An arginine projects from a helix of the target, a TetR regulatory protein from Cupriavidus, with its charged tip next to a stretch of leucines and alanines. The starting design, a 69-residue minibinder with two helices, lies across this mixed surface. All structures and outcomes here are model predictions, and none has been tested by experiment.

Target sequence: MVRRCPRDAAATRERILASAELLFERQGVQCVTLEQVASAIAMTRGAIYGHFRSRAELLAAIMARAEAHLASRLAAFGGSGGGLARPDLERALATMLQDEAVLRYAGIILGLLHHACTPGCELCHLTVRIRARARALCDGLGRLLGEQSKGALLAAHLWGLLSACSLRLAPVDLAGCVGPLLRLYGE

Starting binder: MAKKLAKILQVFFPAGAGDFQVLEERARRHSEADEEEVEEIEEEAEEELEEIDEKYEEQVEEILEEEDE

The binder's first helix runs from the target's loop around L84, past that arginine, R133, to a charged patch of R13, R53 and E57. Each round makes one mutation in the best design so far and is judged against it.

## Round 1: position 6

Mutating A to H at position 6 is predicted to strengthen binding. In the first helix, alanine rests against the target's L84 and L89. Histidine keeps these contacts, reaches L74 and G83, and hydrogen-bonds to the backbone of L74 and L84. Its ring probably fills spare room while pairing with exposed backbone groups. The mutation is carried forward.

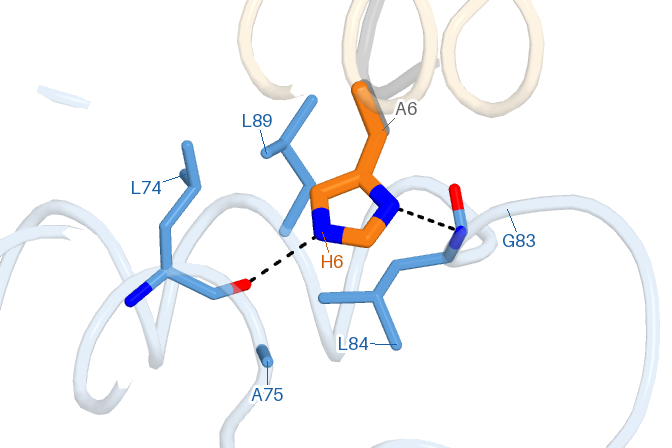
A to H at position 6, with the old side chain gray, the new one orange, and target L74, L84 and L89 blue. Only one of the repeated predictions is pictured each time, with dashes for its possible hydrogen bonds; the text follows the consensus of the predictions, so the two can differ.

## Round 2: position 3

With K to N at position 3, predicted affinity is essentially unchanged. Asparagine loses lysine's contact with target A85 but keeps the backbone-to-backbone hydrogen bond to L84, which needs no particular side chain. The binder retains K3.

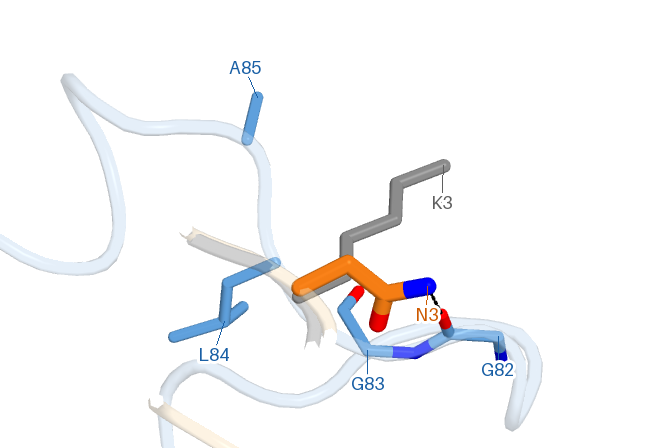
K to N at position 3, beside target G83, L84 and A85.

## Round 3: position 20

F to V at position 20 is computed to be strongly unfavorable. Midway along the first helix, phenylalanine lies against the target's M63, A64, E67 and R133, whereas valine reaches only A64. The small, branched side chain likely leaves a gap and suits a helix less well. The binder keeps F20.

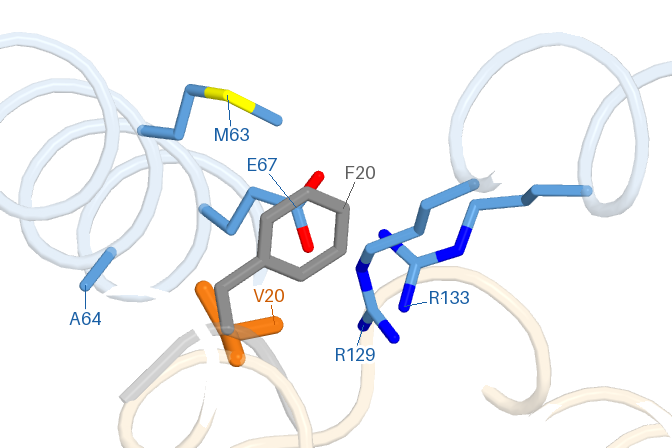
F to V at position 20, among target M63, A64, E67 and R133.

## Round 4: position 24

For E to L at position 24, the predicted effect is large and negative. Glutamate forms a salt bridge with target R13, despite the like charge of nearby target E57. Leucine touches the target's E57 and A61 but can pair with neither charge, which plausibly explains the loss. The mutation is dropped.

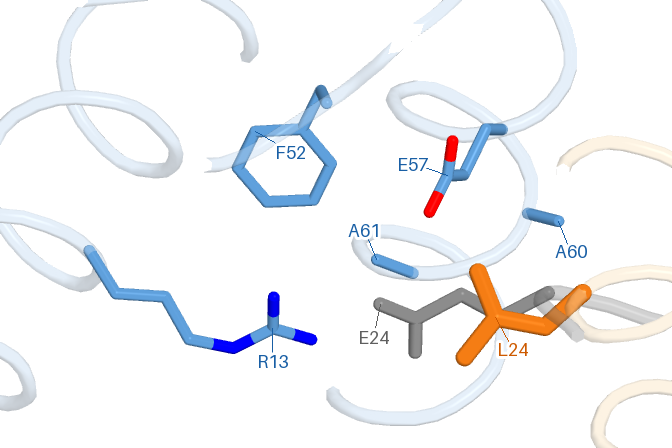
E to L at position 24, near target R13, E57 and A61.

## Round 5: position 14

Predicted affinity increases with P to E at position 14. Both residues merely graze target A71, so direct contact does not explain the gain. Proline lacks the backbone NH that a helix uses for hydrogen bonding, and replacing it may steady the first helix. Elsewhere, binder L5 gains contact with target L154 and loses L144. E14 joins H6 in the best design so far.

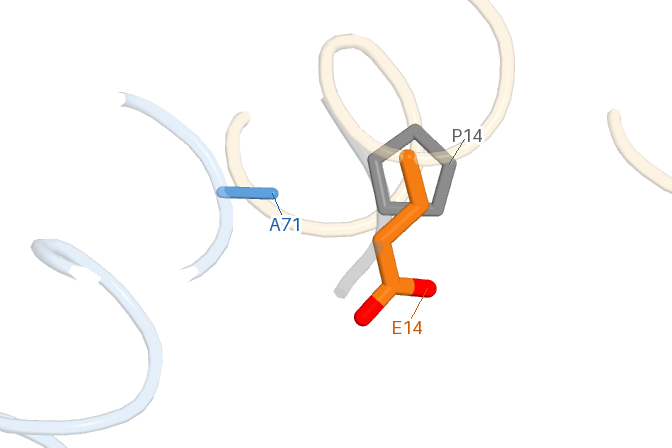
P to E at position 14, next to target A71.

## Round 6: position 14

E to F at position 14 is predicted to weaken binding. Like glutamate, the ring scarcely meets target A71. A largely exposed position may prefer a polar side chain, though the contacts offer no clear cause. The binder keeps E14.

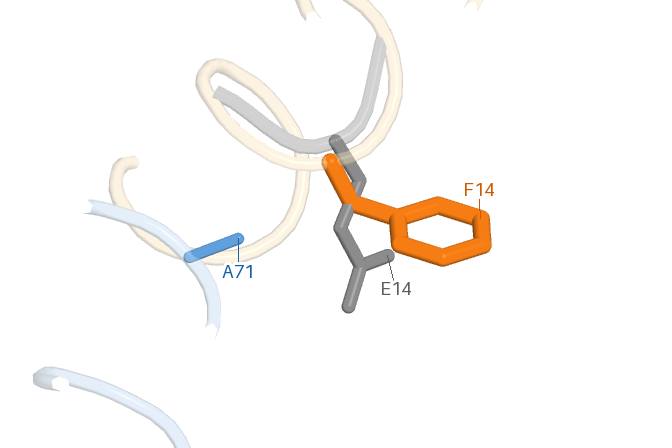
E to F at position 14, next to target A71.

## Round 7: position 53

D to R at position 53 is computed to be neutral. This second-helix aspartate forms a salt bridge with target R129, which arginine only brushes. The bridge appears dispensable, perhaps because binder D19 also pairs with R129. Aspartate stays.

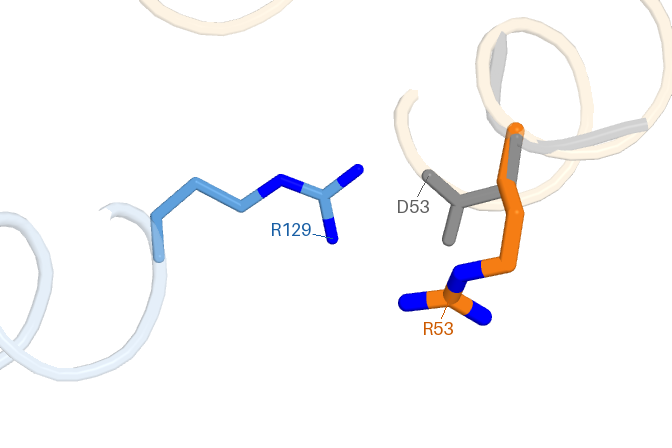
D to R at position 53, near target R129.

## Round 8: position 42

The predicted effect of E to L at position 42 is negligible. On the second helix, glutamate skims target H125 and leucine finds no lasting partner, so the added hydrophobic surface has little to cover. The mutation is not kept.

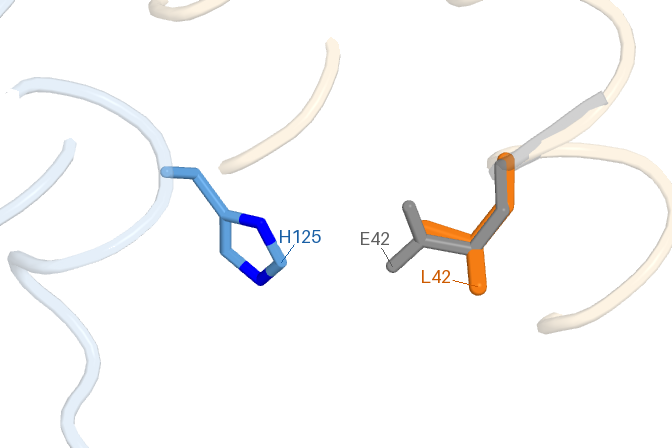
E to L at position 42, near target H125.

## Round 9: position 19

After D to N at position 19, predicted affinity holds steady. The first-helix aspartate forms salt bridges with the target's R129 and R133. Asparagine touches both and hydrogen-bonds to R129, which may compensate for the missing charge. The binder retains D19.

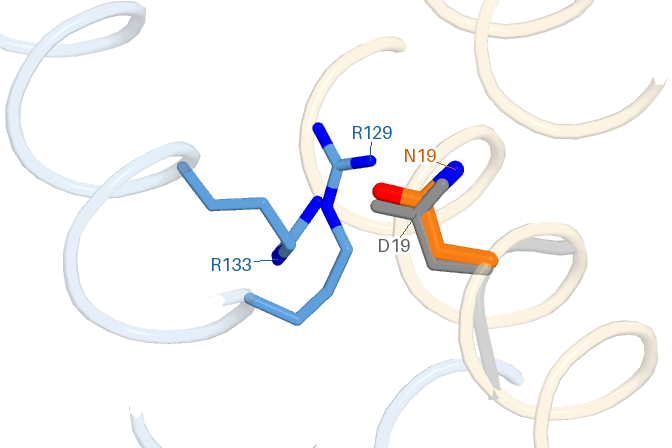
D to N at position 19, beside target R129 and R133.

## Round 10: position 3

K to E at position 3 leaves predicted binding much as it was. Side-chain contact with the target loop shrinks to G83, but the backbone hydrogen bond to L84 survives the charge reversal. Lysine remains.

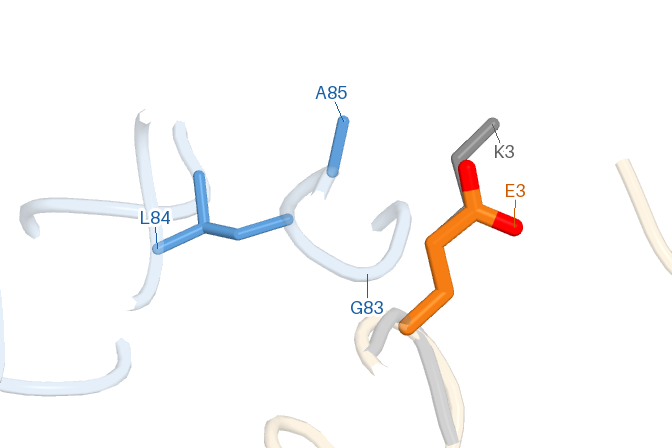
K to E at position 3, beside target G83, L84 and A85.

## Round 11: position 2

Changing A to Y at position 2 has little predicted effect. At the start of the first helix, alanine touches the target's A85 and R86. Tyrosine gives up A85 and reaches L89 and L182, yet this wider coverage brings no evident benefit. Alanine stays.

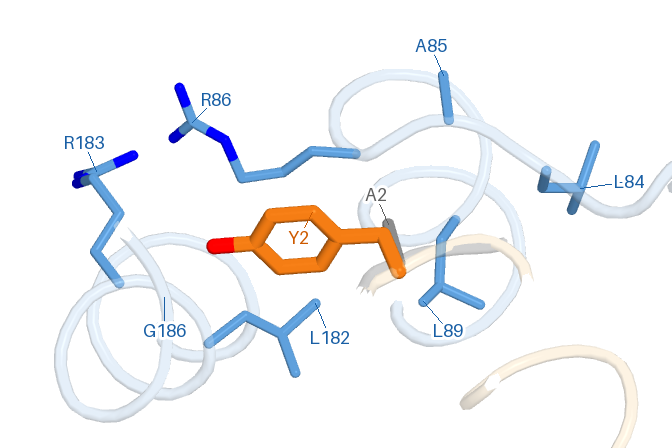
A to Y at position 2, among target A85, R86, L89 and L182.

## Round 12: position 24

E to R at position 24 is computed to be about neutral. The partners swap: arginine forms a salt bridge with target E57 and sits near the like charge of target R13, still touching A60 and A61. Taken with the leucine result, this suggests that the position needs a charge partner and that either will serve. The binder keeps E24.

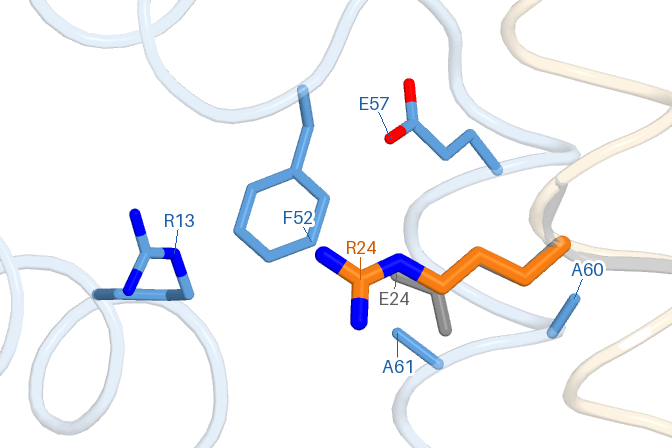
E to R at position 24, near target R13, E57, A60 and A61.

## Round 13: position 12

Predicted affinity barely moves with F to W at position 12. Both rings lie against the target's R133 and L137, and the binder backbone stays hydrogen-bonded to R133. Tryptophan adds a hydrogen bond to that arginine's backbone, without apparent gain. Phenylalanine is retained.

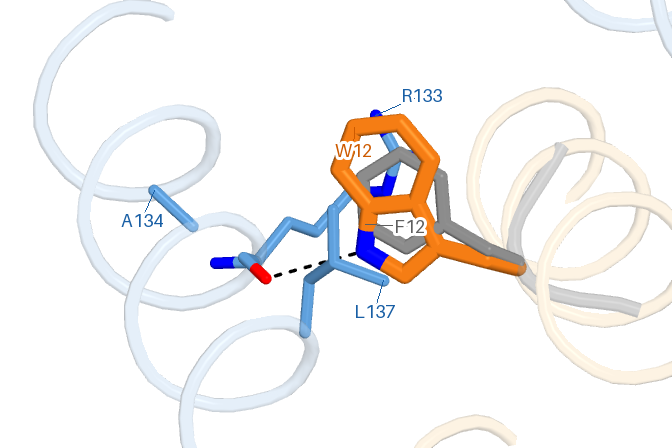
F to W at position 12, against target R133 and L137.

## Round 14: position 3

K to R at position 3 neither strengthens nor weakens predicted binding appreciably. Arginine adds a hydrogen bond to the backbone of target G83. The backbone link to target L84 persists, as in every variant here, and probably matters more than the side chain. Lysine again stays.

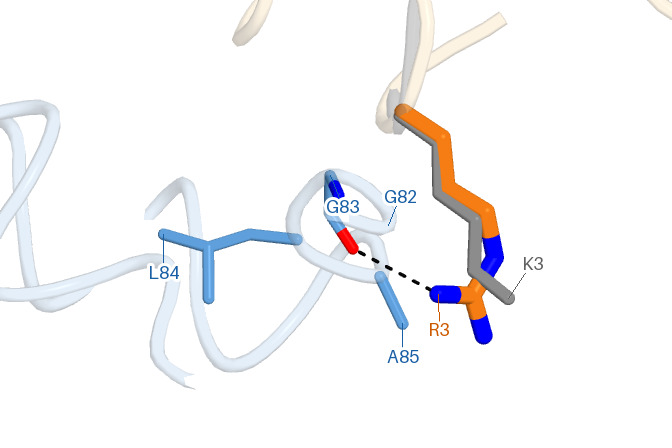
K to R at position 3, beside target G83, L84 and A85.

## Round 15: position 57

For E to G at position 57, the computed effect is close to nil. This second-helix glutamate only grazes the target's A136 and R143, so glycine, with no stable contact, has little to lose. The mutation is set aside.

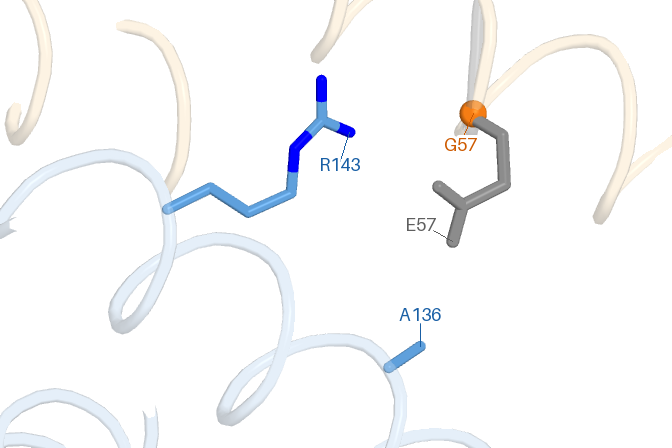
E to G at position 57, near target A136 and R143.

## Round 16: position 21

Q to V at position 21 makes no clear difference to predicted affinity. Both side chains hardly reach target A64, suggesting that this first-helix position lies at the rim of the interface. Glutamine remains.

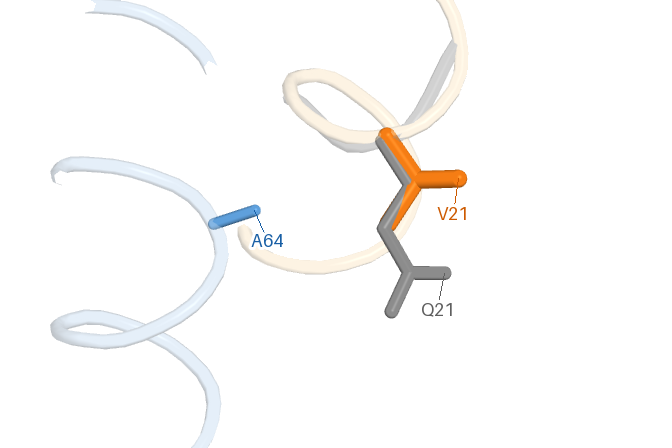
Q to V at position 21, next to target A64.

## Round 17: position 23

Predicted binding stays about level with L to E at position 23. Glutamate keeps leucine's contacts with the target's H125, L126 and R129. Its methylene groups may stand in for leucine while the nearby arginine makes the charge tolerable. The binder keeps L23.

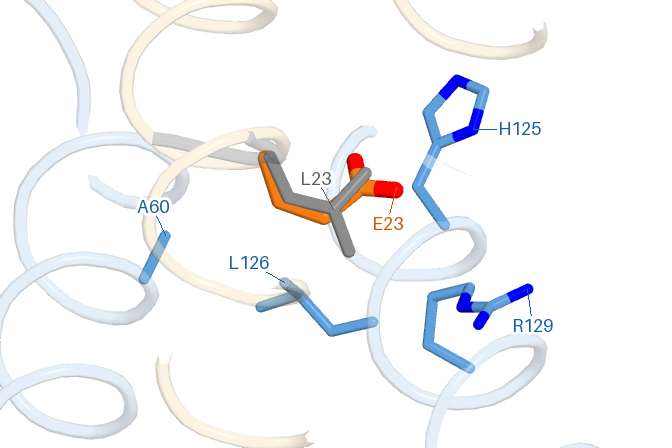
L to E at position 23, among target H125, L126 and R129.

## Round 18: position 14

E to R at position 14 is computed to change little. Arginine, like glutamate, only skims target A71. Either charge fares better than phenylalanine, consistent with an exposed position that prefers a polar, helix-friendly residue. Glutamate stays.

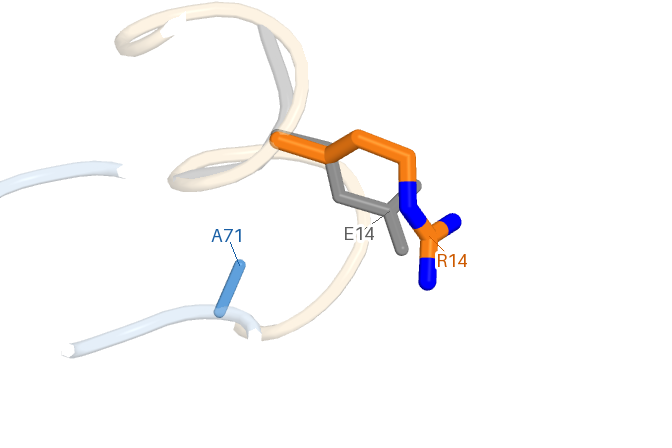
E to R at position 14, next to target A71.

## The resulting design

The best design overall comes from round 5 and carries A to H at position 6 and P to E at position 14. Its predicted affinity is far higher than the starting design's, and its interface is modelled with confidence.

Final binder: MAKKLHKILQVFFEAGAGDFQVLEERARRHSEADEEEVEEIEEEAEEELEEIDEKYEEQVEEILEEEDE

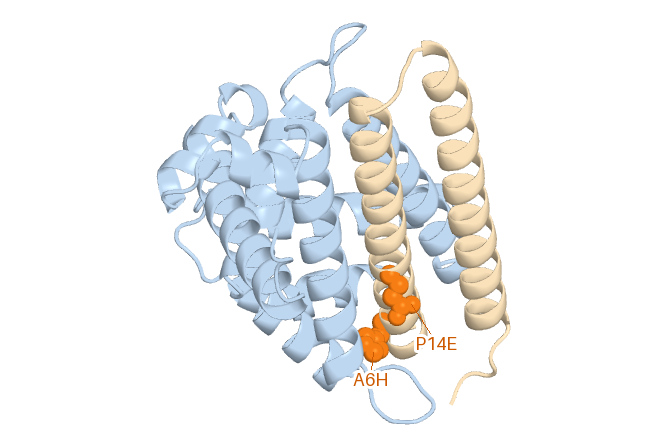
The final complex, with the target pale blue, the binder pale orange and the mutated side chains as orange spheres.

## What the target wants

The predictions favor an interface carried by the first helix. Binder position 6 benefits from histidine, which packs among the target's leucines and hydrogen-bonds to the backbone of L74 and L84. Position 20 favors a large ring, which in the final design covers the target's M63, A64, E67, L126 and I130. Position 24 favors a charged side chain that can pair with target R13 or E57. Position 14 does best with glutamate or arginine, and position 12 accepts either aromatic residue tried.

The predictions argue against a small side chain such as valine at binder position 20, a hydrophobic one such as leucine at 24, and proline or phenylalanine at 14. Binder positions 2, 3, 19, 21, 23, 42, 53 and 57 tolerate the mutations tried, but none of these changes raises predicted affinity, even when it adds a contact or a hydrogen bond.